User: A lone tryptophan sits among the helices that form this site on the Pseudomonas flagellar protein FlgN.

The target sequence is: MSQRDQLFGIIEQDVFDDVRDFGLLNEHMNRLYSLLLARDTVEINVVNECILPLLDAVRGRARRRSKVMGAFQLRGEPQAMDTLIGYFAPDRRTRIQTAWLNVVSSAERCLLLNERNGKVLATQSEIVQGLLDPHAGDLYAPGY

The starting 64-residue minibinder is: MTILEKYENQNVRILAQIAIAAIQSGIITKEQMIERAKELLKKAGLYSDENMDAFIKAIDEDEE

How is each mutation judged?

Advisor: Each round is compared with the best design so far, called the reference. All structures and outcomes here are computed, with no measurements behind them.

User: Binder Asp62, in helix 3, forms a salt bridge with target Arg59. Does D62W improve predicted binding?

Advisor: No, it is a predicted regression, and no reliable pose emerges. Tryptophan cannot pair charges with arginine, which probably explains the loss.

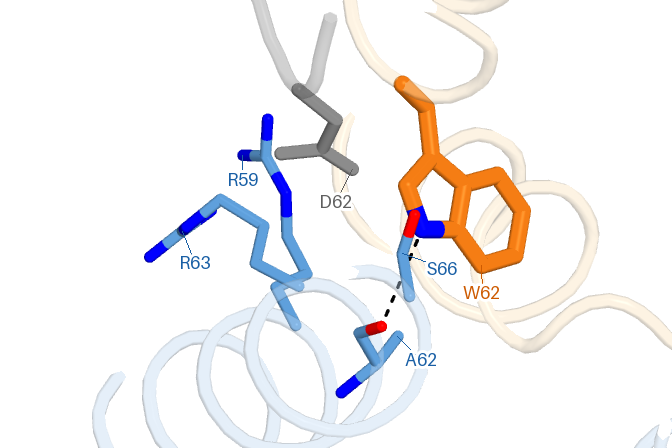
D62W, with the old side chain gray, the new one orange, and target Arg59, Ala62, Arg63 and Ser66 blue. Only one of the repeated predictions is pictured each time, with dashes for its possible hydrogen bonds; some don't hold up in repeat predictions, and the text doesn't count them.

User: Binder Ala44, in helix 2, rests against target Gly118. Does A44H damage the modelled interface?

Advisor: Yes, predicted binding suffers, and the binder's placement becomes uncertain. Glycine lets a neighbouring helix approach closely, perhaps leaving no room for a ring.

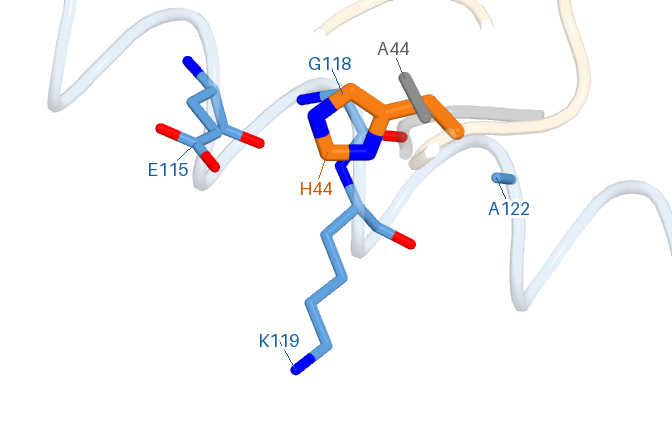
A44H beside target Glu115, Gly118, Lys119 and Ala122.

User: Binder Leu4, early in helix 1, touches target Val128. Does L4I bring stronger predicted binding?

Advisor: No, computed binding weakens, with no dependable pose. Isoleucine branches nearer the backbone, which may suit the helix or this contact less well.

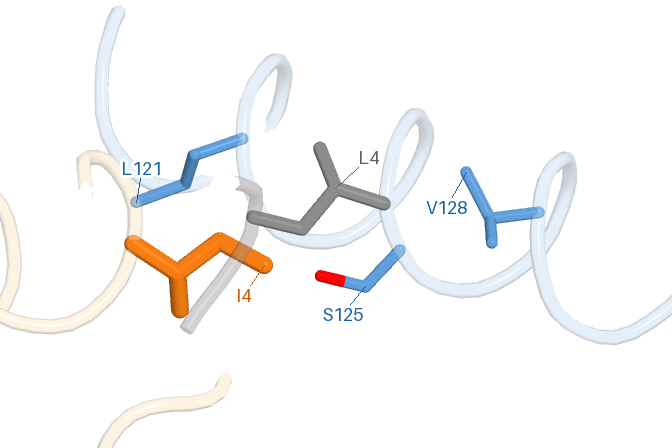
L4I beside target Leu121, Ser125 and Val128.

User: Binder Ala21, in helix 1, has no lasting target contact. Is A21K likely to hurt?

Advisor: Yes, it is predicted to hurt. No clear pose results; possibly lysine is too long, or is repelled by nearby target arginines.

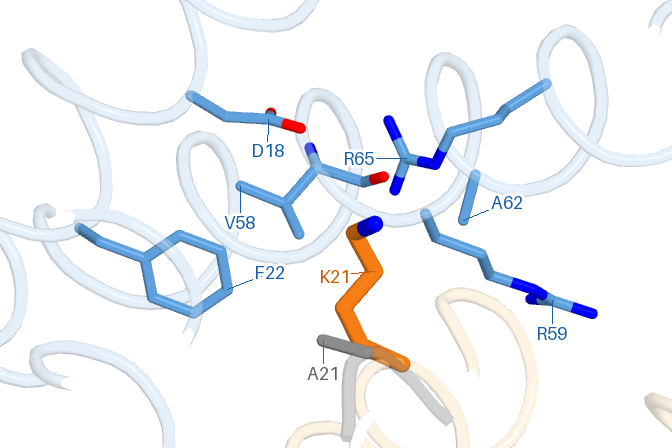
A21K beside target Phe22, Val58, Arg59 and Arg65.

User: Binder Asn11, in helix 1, grazes target Asn114, Gly118 and Leu121. Is predicted binding lower or higher after N11Y?

Advisor: Neither; it is computed to be essentially the same. Tyr11 lies against target Asn114 and Gly118, and its backbone hydrogen-bonds to Asn114. These contacts bring no evident advantage, so the starting design remains the reference.

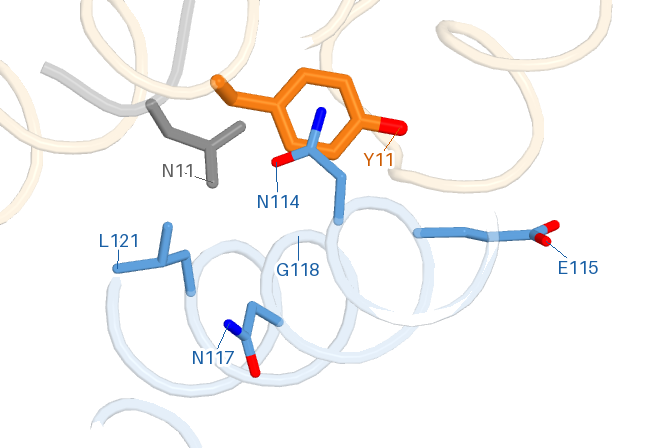
N11Y beside target Asn114, Gly118 and Leu121.

User: Binder Tyr7, in helix 1, lies against target Ile44 and Leu121. Is Y7R an improvement?

Advisor: No, the prediction is a step backward, without a trustworthy pose. Those nonpolar side chains probably prefer an aromatic ring to a charge.

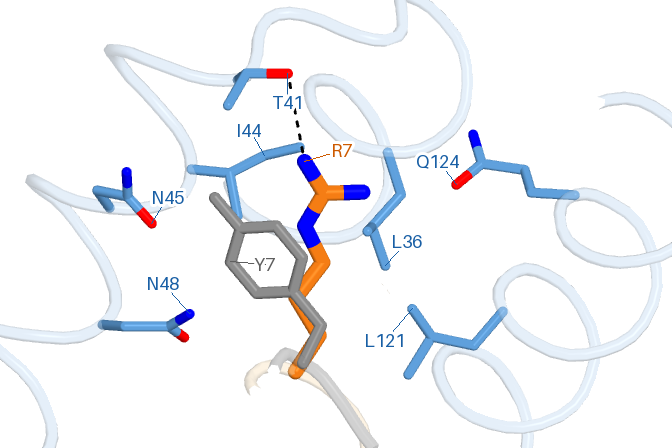
Y7R beside target Thr41, Ile44, Asn45 and Leu121.

User: Binder Leu15, in helix 1, only brushes target Leu111 and Asn114. Does L15R damage the interface?

Advisor: Yes, binding is expected to suffer, and the pose is unresolved. Such light contact explains little, though leucine may support the binder's own packing.

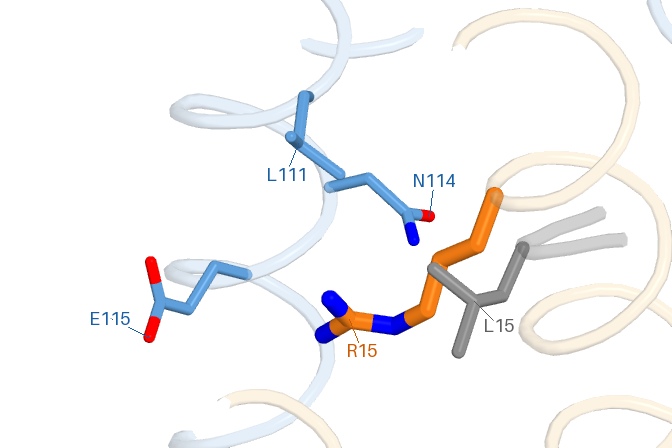
L15R beside target Leu111, Asn114 and Glu115.

User: Back at binder Ala21, which lacks a steady partner, does A21V strengthen predicted binding?

Advisor: Yes, far stronger binding is predicted, and this becomes the reference. Val21 nestles among target Phe22, Trp100, Val103, Val104 and Ala107, suggesting that a compact nonpolar group fills space that alanine leaves empty and lysine suits poorly. Binder Asn11 also gains hydrogen bonds to target Asn114, and binder Tyr7 meets target Asn48.

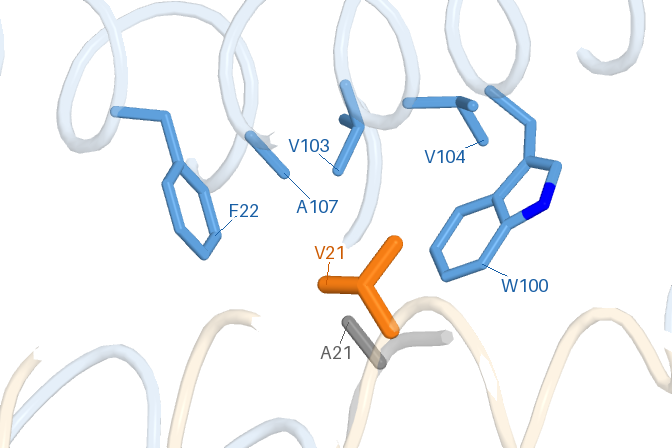
A21V, with the old binder overlaid on the new pose, beside target Phe22, Trp100, Val103, Val104 and Ala107.

User: Is L15A likely to hurt, given that binder Leu15 only skims target Leu111 and Asn114?

Advisor: Yes, it is predicted to hurt badly. Ala15 grazes only Asn114. Binder Glu61 loses a hydrogen bond to target Ser66, although binder Lys6 gains a salt bridge to target Glu49. The size of the loss again suggests a structural role for leucine.

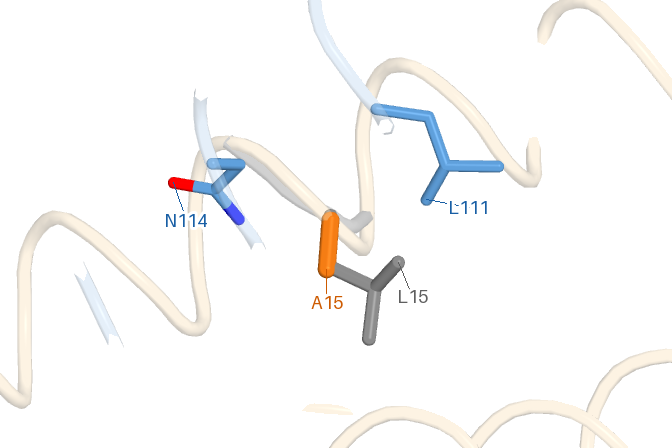
L15A beside target Leu111 and Asn114.

User: Binder Leu46, in a loop, covers target Gly118. Is predicted binding lower or higher after L46A?

Advisor: Much lower, by the prediction. Ala46 keeps no steady contact, and binder Leu40 and Lys43 lose, respectively, packing with target Leu111 and a salt bridge to target Glu115. Leucine's reach may hold this whole stretch in place.

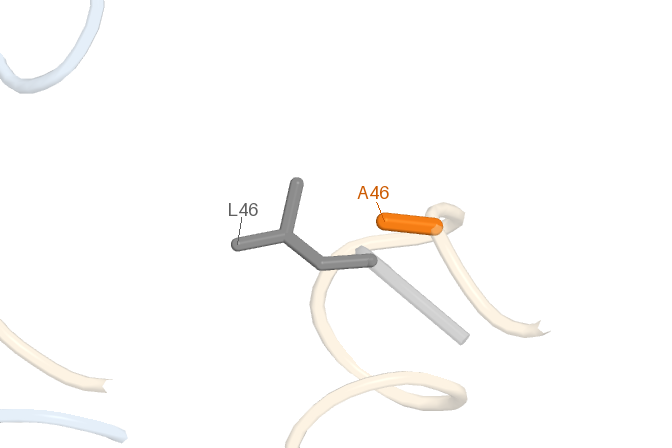
L46A, with the old binder overlaid on the new pose and no target residue near enough to draw.

User: Binder Leu40, in helix 2, contacts target Leu111. Does L40I represent an improvement?

Advisor: No, a large regression is predicted. Ile40 still touches Leu111, while binder Lys43 loses its packing against target Glu115. That hardly explains so large a drop; branching near the backbone may disturb the helix.

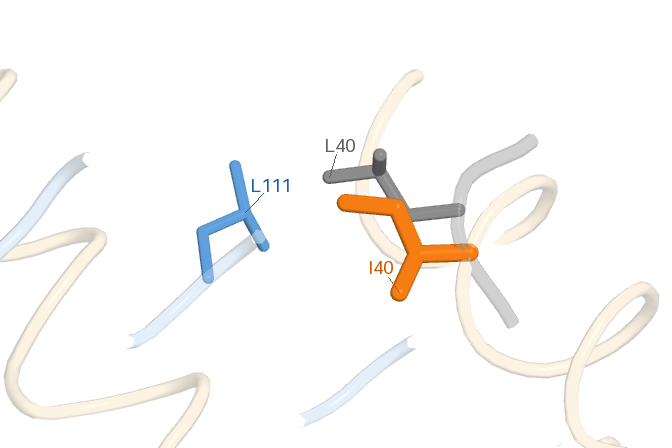
L40I beside target Leu111.

User: Binder Ser25, at the end of helix 1, hydrogen-bonds to target Trp100. Does S25T harm the interface?

Advisor: Yes, modelled binding suffers. Thr25 trades that bond for packing against target Trp100, Val104 and Ala107, and the pose shifts, rearranging contacts along helix 1. The added packing apparently fails to compensate.

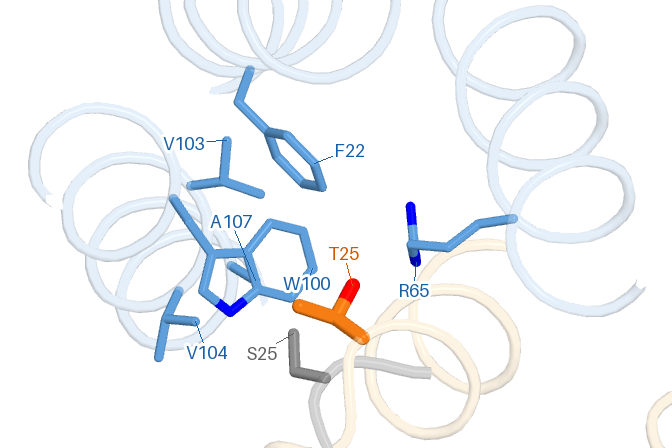
S25T, with the old binder overlaid on the new pose, beside target Trp100, Val104 and Ala107.

User: Does S25M, replacing that same hydrogen-bonding serine, give stronger predicted binding than the reference?

Advisor: No, predicted binding weakens sharply. Met25 contacts target Trp100, Val103 and Ala107, but in a different pose. The long nonpolar chain may fit only by displacing the binder.

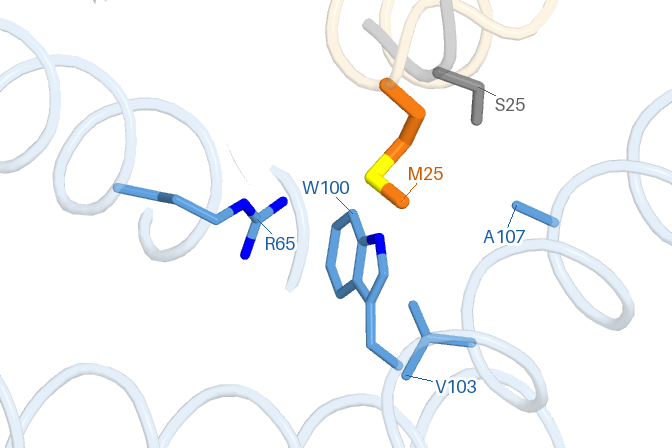
S25M, with the old binder overlaid on the new pose, beside target Arg65, Trp100, Val103 and Ala107.

User: Is L15P likely to hurt, where binder Leu15 lightly touches target Leu111 and Asn114?

Advisor: Yes, severe harm is predicted, and no credible pose remains. Proline lacks the backbone hydrogen that a helix needs and probably disrupts helix 1.

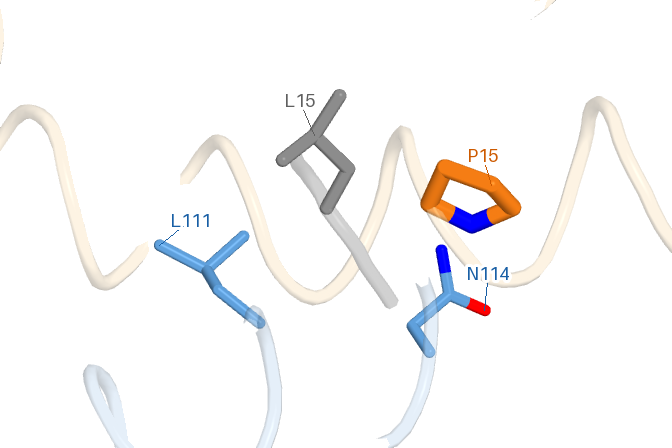
L15P beside target Leu111 and Asn114.

User: Is predicted binding lower or higher after S25D, which replaces the binder serine bonded to target Trp100?

Advisor: It is computed to be higher, so S25D joins A21V in the reference. Asp25 rests against target Trp100 and forms a salt bridge with target Arg65, a pairing unavailable to serine, threonine or methionine and the likely source of the gain. The pose shifts, and among other changes binder Glu8 gains a hydrogen bond to target Ser125.

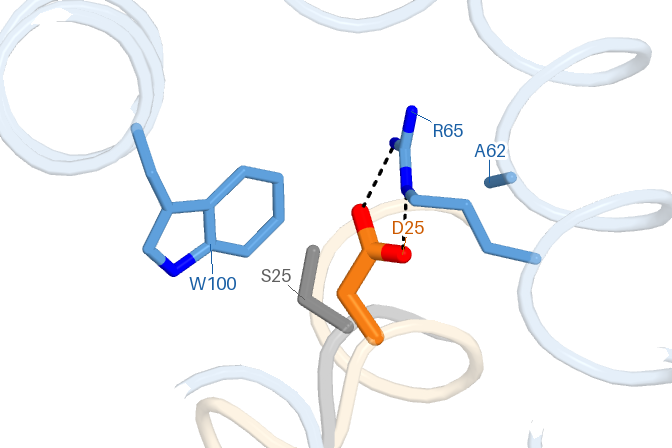
S25D, with the old binder overlaid on the new pose, beside target Ala62, Arg65 and Trp100.

User: Binder Leu46 now touches target Gly118 and Ala122. Is L46D an improvement?

Advisor: No, it is a large predicted regression. Asp46 finds no steady partner, and despite some new packing elsewhere, binder Arg36 loses its salt bridge to target Glu108. Like alanine, aspartate probably lacks the nonpolar bulk to cover this patch.

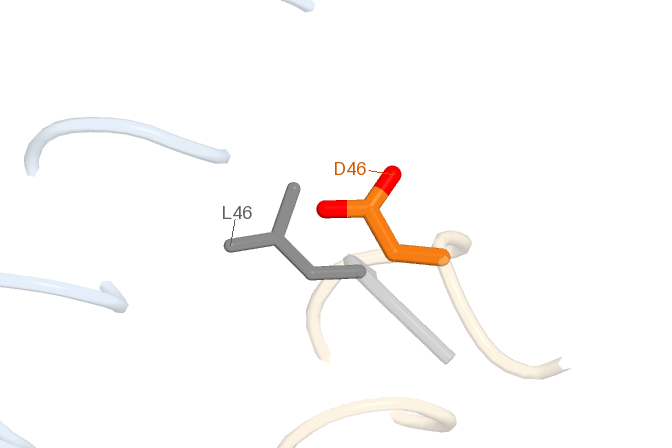
L46D, with the old binder overlaid on the new pose and no target residue near enough to draw.

User: Which design comes out best overall?

Advisor: A21V/S25D, which is predicted to bind far better than the start and has a confidently modelled interface.

Its sequence is: MTILEKYENQNVRILAQIAIVAIQDGIITKEQMIERAKELLKKAGLYSDENMDAFIKAIDEDEE

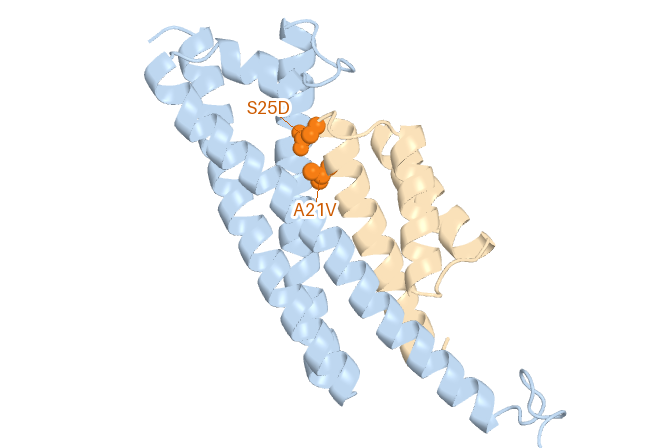
The final complex, with the target pale blue, the binder pale orange and the A21V/S25D side chains as orange spheres.

User: What does this target want from a binder?

Advisor: The predictions favor a largely nonpolar face on helix 1. Binder Tyr7 meets target Ile44 and Leu121, binder Ile14 meets target Ile51 and Leu55, and binder Ile18 meets target Cys110 and Leu111. Position 21 favors compact valine, which in the final pose lies against target Val58, Arg59 and Ala62. Alongside, the binder does best with small Ala44 and bulky Leu46 over target Gly118, and Leu40 against target Leu111.

They also favor polar partners around that face: binder Asp25 for target Arg65, binder Asp62 for target Arg59 and Arg63, and binder Asn11 for target Asn114, though tyrosine is tolerated there in the starting design.

On the binder, they argue against positive charge at 7, 15 or 21, a large ring at 44 or 62, threonine or methionine at 25, and isoleucine at 4 or 40. They also discourage shortening Leu46 or replacing Leu15, however little target surface the latter touches.